# Shaping a nanobody against a Hymenobacter protein

The target is a T9SS type A sorting domain-containing protein from Hymenobacter sp.

Target sequence: VAGYLIPTRVLATQSQQQRDEMVELYPNPASTELTVRLPVSSKTPVQVSLLTVLGKTVQTTAIASGQLQQGAKLNLSDVANGLYIVQLRSSAGTFTKRVVIQH

Starting nanobody, numbered sequentially: QVQLQESGGGLVQAGGSLRLSCAASGRTSDIDYRGWYRQAPGKERELVATIDESGRPIYADSVRGRFTIARDNAKNTVYLQMNSLNPEDTAVYYCNAIEFPYGSDDFDAYWGQGTQVTVSS

Structure prediction before any mutation:
Amino acid sequence: VAGYLIPTRVLATQSQQQRDEMVELYPNPASTELTVRLPVSSKTPVQVSLLTVLGKTVQTTAIASGQLQQGAKLNLSDVANGLYIVQLRSSAGTFTKRVVIQH
Amino acid sequence: QVQLQESGGGLVQAGGSLRLSCAASGRTSDIDYRGWYRQAPGKERELVATIDESGRPIYADSVRGRFTIARDNAKNTVYLQMNSLNPEDTAVYYCNAIEFPYGSDDFDAYWGQGTQVTVSS
């Protein structure tokens, strides 16, 4: 009954929402620069990717978790206007957050 | 779940205008962004314009000033007015809808079948 009344997608979304709420992006909309903050510890660098809504990766870089805890800056000067997802892959899991880029 | 139907494509001479329409049906109450993408032969699909639920548009730099996106919520339809067309605008134009499920920053995307726009010199 619980599975029928509370769709599996809603439950997974709530779990993913809690992880994704840890990501801070500013400014949003962003123009030439985006600050990404993630307050988690990782001994390995976090892979930070910028993806289009078509699933294309337009940037990726590895950033130490200490820099992400303080706020790491991404250069967006060559990124076209649109809707994007910032994806952070760490040993603690994958975190995603949407951003609007508008020059 | 969400069905999108484009119309309004066709052949037009350079300098001309076309208006594309994208009617949505099905479960549409949670759509956050409606928009247009295009794909020319041998190229990747690229953003043309998108509009959020409050009416705020985003345009690709290549179309800013020439194209206008608008939504008519009563008809569940989004329009793309394309003015001052040039041959580089020739492409298949796809409408889309973007939905962010309850409380998530992940998303679902829905696509139309596409409508051909051909701009002759």

All structures and binding changes here are computational predictions rather than experimental observations.

## CDR3 and CDR1

What does P101→R do in the nanobody's CDR3? The modelled interaction gets stronger. Proline has no steady partner, whereas arginine lies against target V10, perhaps thanks to its longer reach. This design becomes the template, the running best on which substitutions are made.

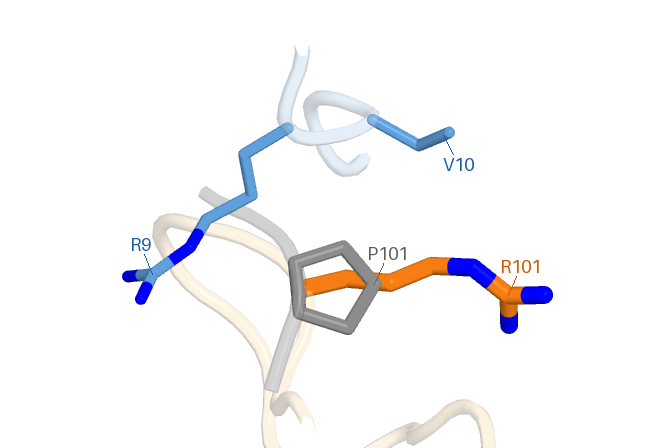
P101→R near target R9 and V10, with the old binder overlaid on the new pose (old side chain gray, new orange, target blue). In every panel, a dashed line is a polar contact in that particular model; the text goes by what most predictions agree on, which may be fewer bonds.

How does F107→Y in CDR3 fare? The prediction is essentially unchanged. Both rings rest on target V53 and I85, and tyrosine adds a hydrogen bond to the V53 backbone, which may only repay the cost of taking its hydroxyl out of water. The template keeps F107.

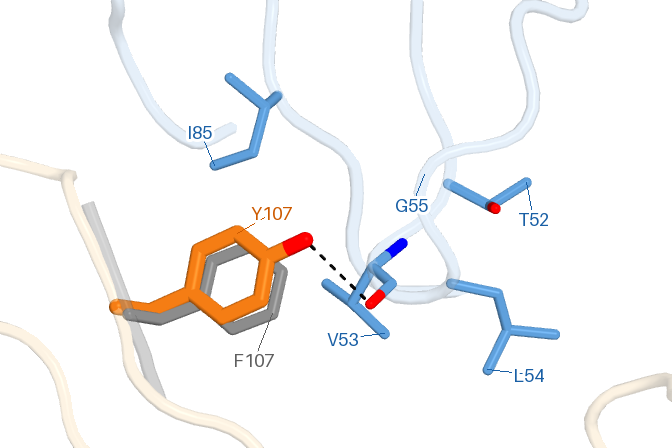
F107→Y beside target V53 and I85.

What about D32→W/F107→Y? This design underperforms badly in silico and is dropped. No reliable pose emerges. Since F107→Y alone is neutral, suspicion falls on CDR1: D32 has no steady target contact, but a bulky tryptophan might distort the loop.

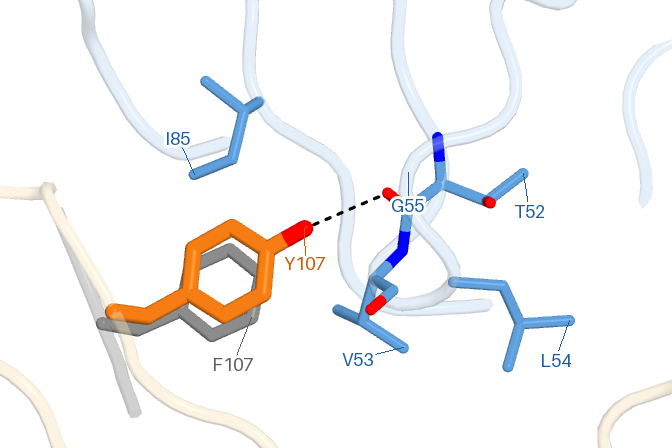
F107→Y with target V53, L54 and I85.

Does F100→Y in CDR3 matter? The design comes out level in the prediction, so F100 stays. Phenylalanine touches target L83 and R98, while tyrosine keeps only R98, and binder I58 leaves target G82. Retaining an aromatic ring may be enough here.

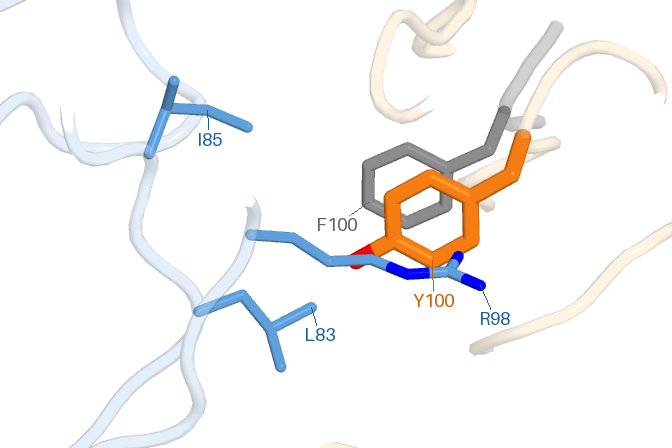
F100→Y near target L83 and R98.

What follows from D30→Y/Y33→D/Y102→E, spanning CDR1 and CDR3? A large predicted loss rules it out. In the template, D30 meets target R9, Y33 covers target L83, and Y102 lies on target R9 and L11. The variant cannot be placed reliably. Carboxylates would suit those leucines poorly, though no substitution is isolated.

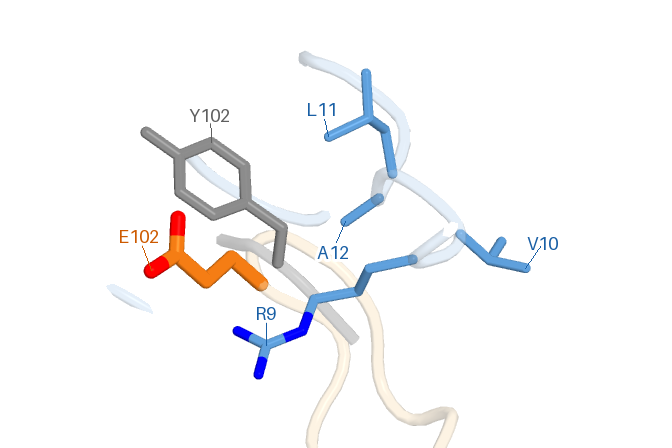
Y102→E overlaid on the earlier pose, near target R9, L11 and A12.

How does CDR3 respond to D105→V? Predicted binding holds steady, and the template stands. Aspartate touches target K97 and forms a salt bridge with target R98, also bonding to its backbone. Valine instead meets target T96 in a shifted pose, suggesting that the salt bridge is dispensable.

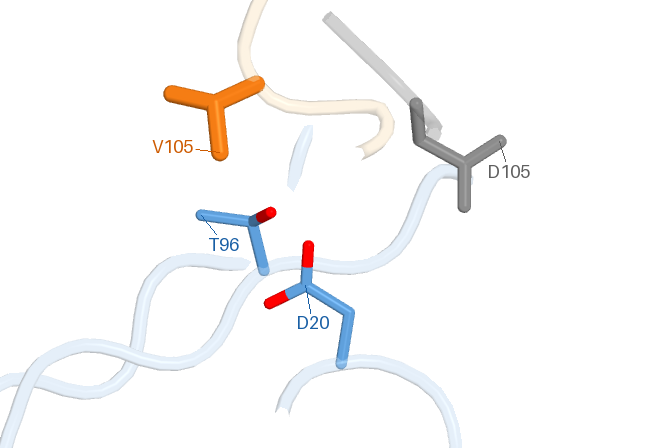
D105→V near target D20 and T96, with the old binder overlaid on the new pose.

And Y102→N? It is computed to be neutral and is not kept. Tyrosine's packing on target R9 and L11 and its backbone bond to A12 give way to a hydrogen bond with target T13 and contact with Q17. These may offset the losses, which include some packing by binder I58, F100 and F107.

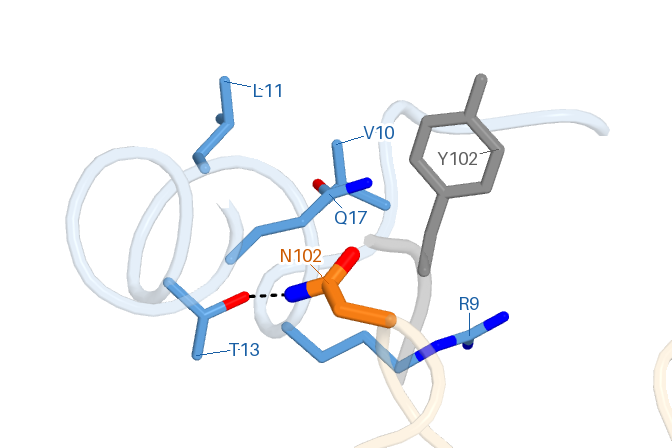
Y102→N among target R9, L11, T13 and Q17.

## CDR3 and the surface around target V53

What does Y102→P/A109→L bring? It yields a predicted gain and becomes the template. Proline gives up tyrosine's contacts, while leucine grazes target V53 and L54, where alanine had no steady contact. Proline may stiffen the loop and leucine may extend its hydrophobic face, but their contributions cannot be separated.

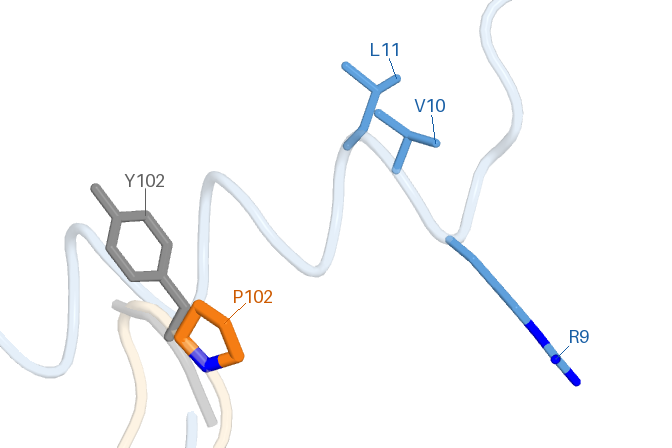
Y102→P near target R9, V10 and L11.

How does F100→I/L109→Y compare? The modelled interaction gets much weaker, and the pair is discarded. Isoleucine keeps target R98 but loses L83, and tyrosine brushes only target V53. The pose shifts, taking binder framework residues Y37 and R45 off target L54, so poorer hydrophobic coverage is a plausible cause.

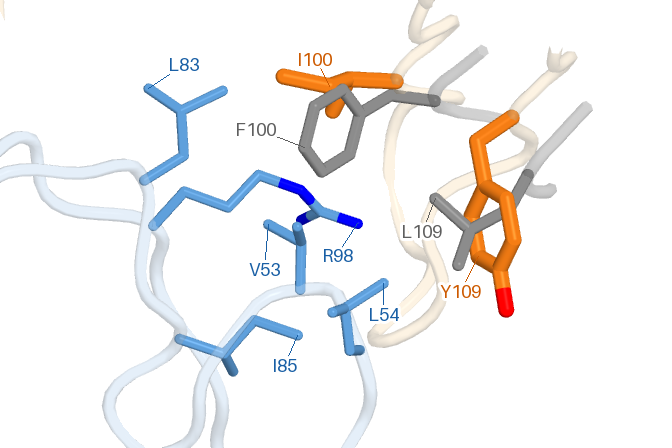
F100→I/L109→Y with target V53, L54, L83 and R98.

Where does G103→P/D105→T/F107→I land? It ties in silico, leaving the template in place. Proline meets target Q16, whereas glycine skimmed Q17. Threonine trades target K97 and R98 for T96, and isoleucine preserves the packing on target V53 and I85. In this combination, position 107 apparently manages without a ring.

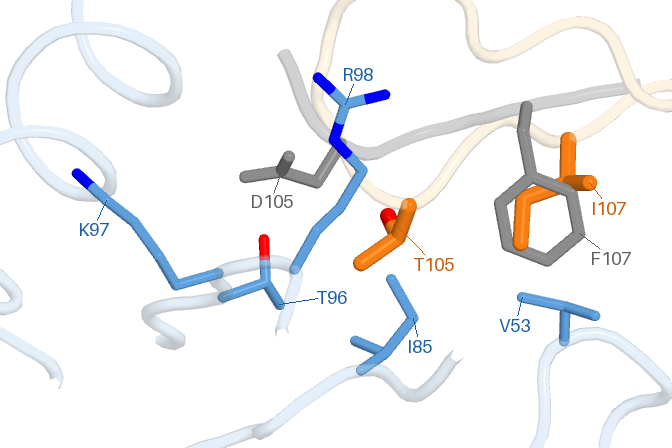
D105→T/F107→I near target V53, I85, T96 and R98.

## CDR2 and the other loops

What happens with I58→L/F100→Y/D105→I? The design falls far behind in the prediction and is set aside. In the template, I58 of CDR2 fits against target N81, G82 and V100, while F100 and D105 engage target R98. The variant has no dependable pose. Earlier designs tolerate F100→Y and the loss of D105, which tentatively points to leucine's different branching.

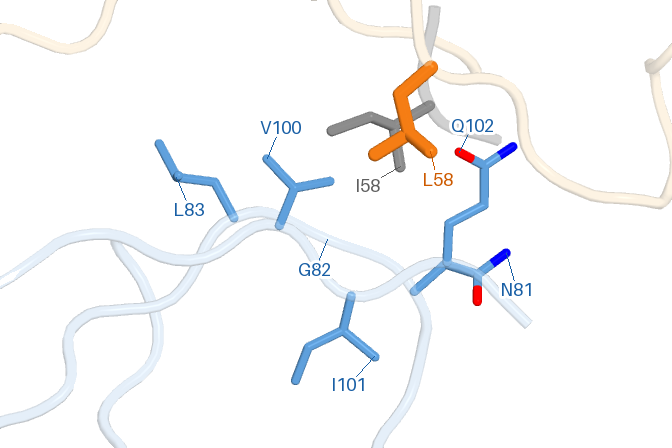
I58→L beside target N81, G82 and V100.

What is the effect of I98→L/G103→A in CDR3? It is computed to be strongly unfavorable and is not retained. Binder I98 rests on target V53 and G103 lightly touches target Q17, but the variant's placement is uncertain. Either altered packing or reduced backbone freedom could be responsible.

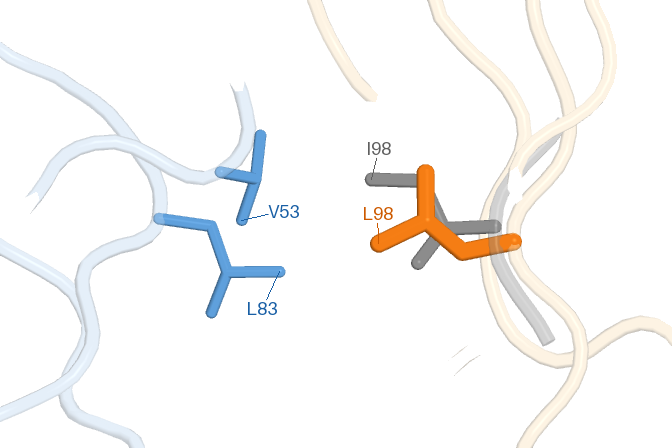
I98→L overlaid on the earlier pose, near target V53 and L83.

How about I58→H/G103→A? The predicted loss is large, so the template stays. No trustworthy pose is found. A polar, flat histidine may fit poorly where isoleucine meets target V100, although G103→A, shared with the previous design, could also contribute.

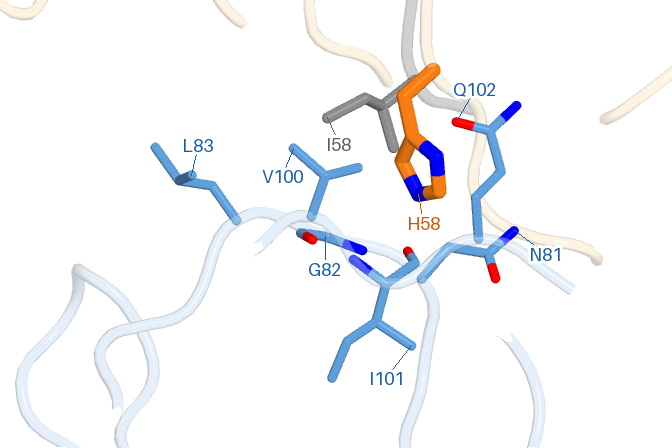
I58→H overlaid on the earlier pose, near target N81, G82 and V100.

What does I58→N do alone? It sharply underperforms in silico and is rejected. Isoleucine's fit against target N81, G82 and V100 gives way to an uncertain pose. This design isolates position 58 and suggests that a polar amide cannot replace its hydrophobic packing.

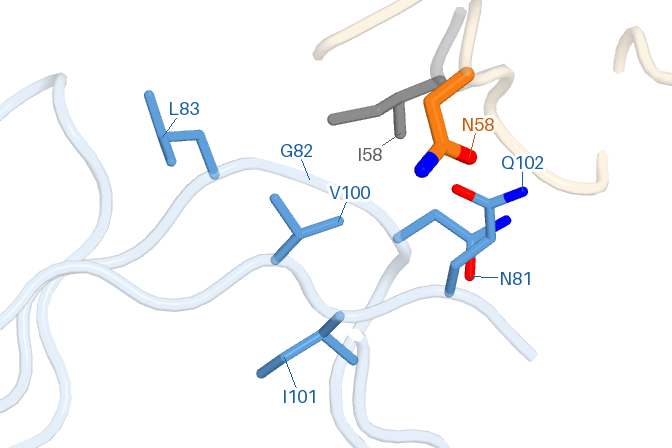
I58→N overlaid on the earlier pose, beside target G82 and V100.

Does P102→F in CDR3 change anything? Modelled binding is about the same, and proline remains. It has no steady partner, and phenylalanine only skims target T13, while binder D105 gains a bond to the target R98 backbone. Position 102 seems peripheral in this template.

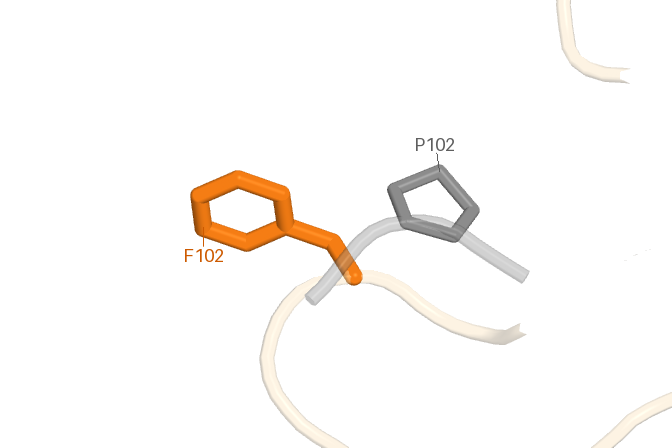
P102→F, with no target residue close enough to draw.

What comes of Y59→S/F107→L/L109→Y? This design comes out far behind in the prediction and is dropped. Serine in CDR2 keeps the backbone bond to target N81, and leucine holds target V53 but loses I85. Y109 sits more fully on target V53 and L54 and bonds to the V53 backbone. Losses elsewhere may outweigh that, as binder R45, I58 and S104 part from target L54, G82 and R98, respectively.

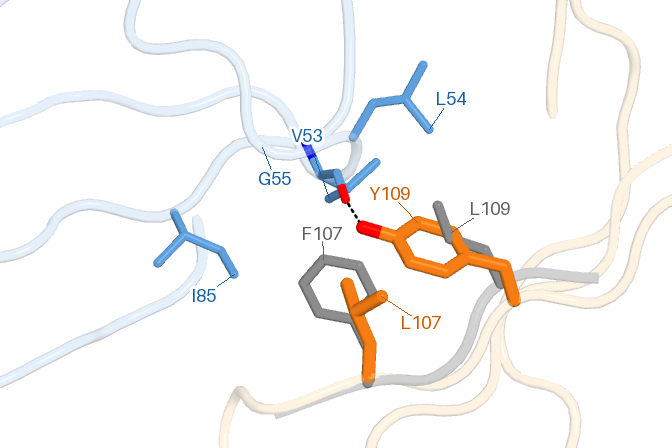
F107→L/L109→Y near target V53, L54 and I85.

How does I58→L/F100→N perform? The modelled interaction weakens greatly, and neither substitution is kept. With no reliable pose, the cause is uncertain: leucine may disturb the fit at target G82 and V100, while asparagine removes the ring lying on target L83 and R98.

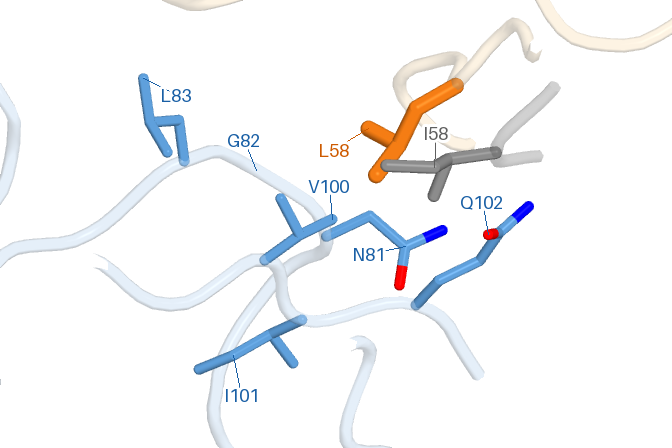
I58→L with target G82, L83 and V100.

What results from R34→M/E99→K/F107→Y, in CDR1 and CDR3? It outperforms the template in silico and replaces it. Y107 keeps the packing on target V53 and I85 and adds a bond to the V53 backbone, yet this substitution was neutral alone on an earlier template. Binder positions 34 and 99 have no steady target contact before or after, so the contacts do not fully explain the gain.

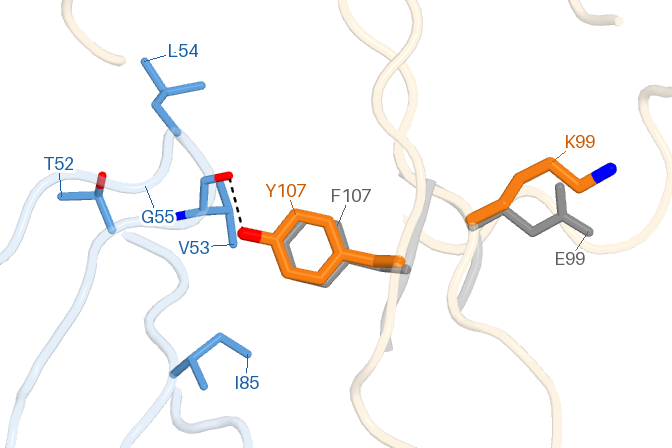
F107→Y/E99→K, with target V53, L54 and I85.

## What this target wants from a binder

The best design carries R34→M/E99→K/P101→R/Y102→P/F107→Y/A109→L. It comes out far ahead of the start in the prediction, with a confidently modelled interface.

Final sequence: QVQLQESGGGLVQAGGSLRLSCAASGRTSDIDYMGWYRQAPGKERELVATIDESGRPIYADSVRGRFTIARDNAKNTVYLQMNSLNPEDTAVYYCNAIKFRPGSDDYDLYWGQGTQVTVSS

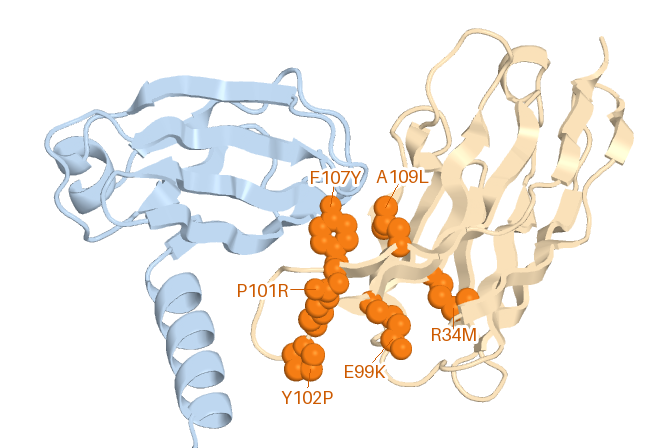
The final complex, with the target pale blue, the binder pale orange and side chains that differ from the start as orange spheres.

The predictions favor hydrophobic cover for target V53, L54 and I85, supplied by binder I98, Y107 and L109 with framework Y37 and W111. They also favor keeping aromatic binder residues 33 and 100 near target L83, and isoleucine at 58 against target G82 and V100. Around this core, binder E44 pairs with target K56, binder Y59 and D61 bond to target N81, and binder S104 and D105 engage target R98.

Arginine at binder position 101 brings a predicted gain alone, although its contact is absent from the final interface, and positions 102 and 105 accept varied side chains. The predictions argue against replacing I58, most clearly with asparagine. D32→W, G103→A, L109→Y and nonaromatic residues at 100 also warrant caution, though their large predicted losses all come from combined substitutions.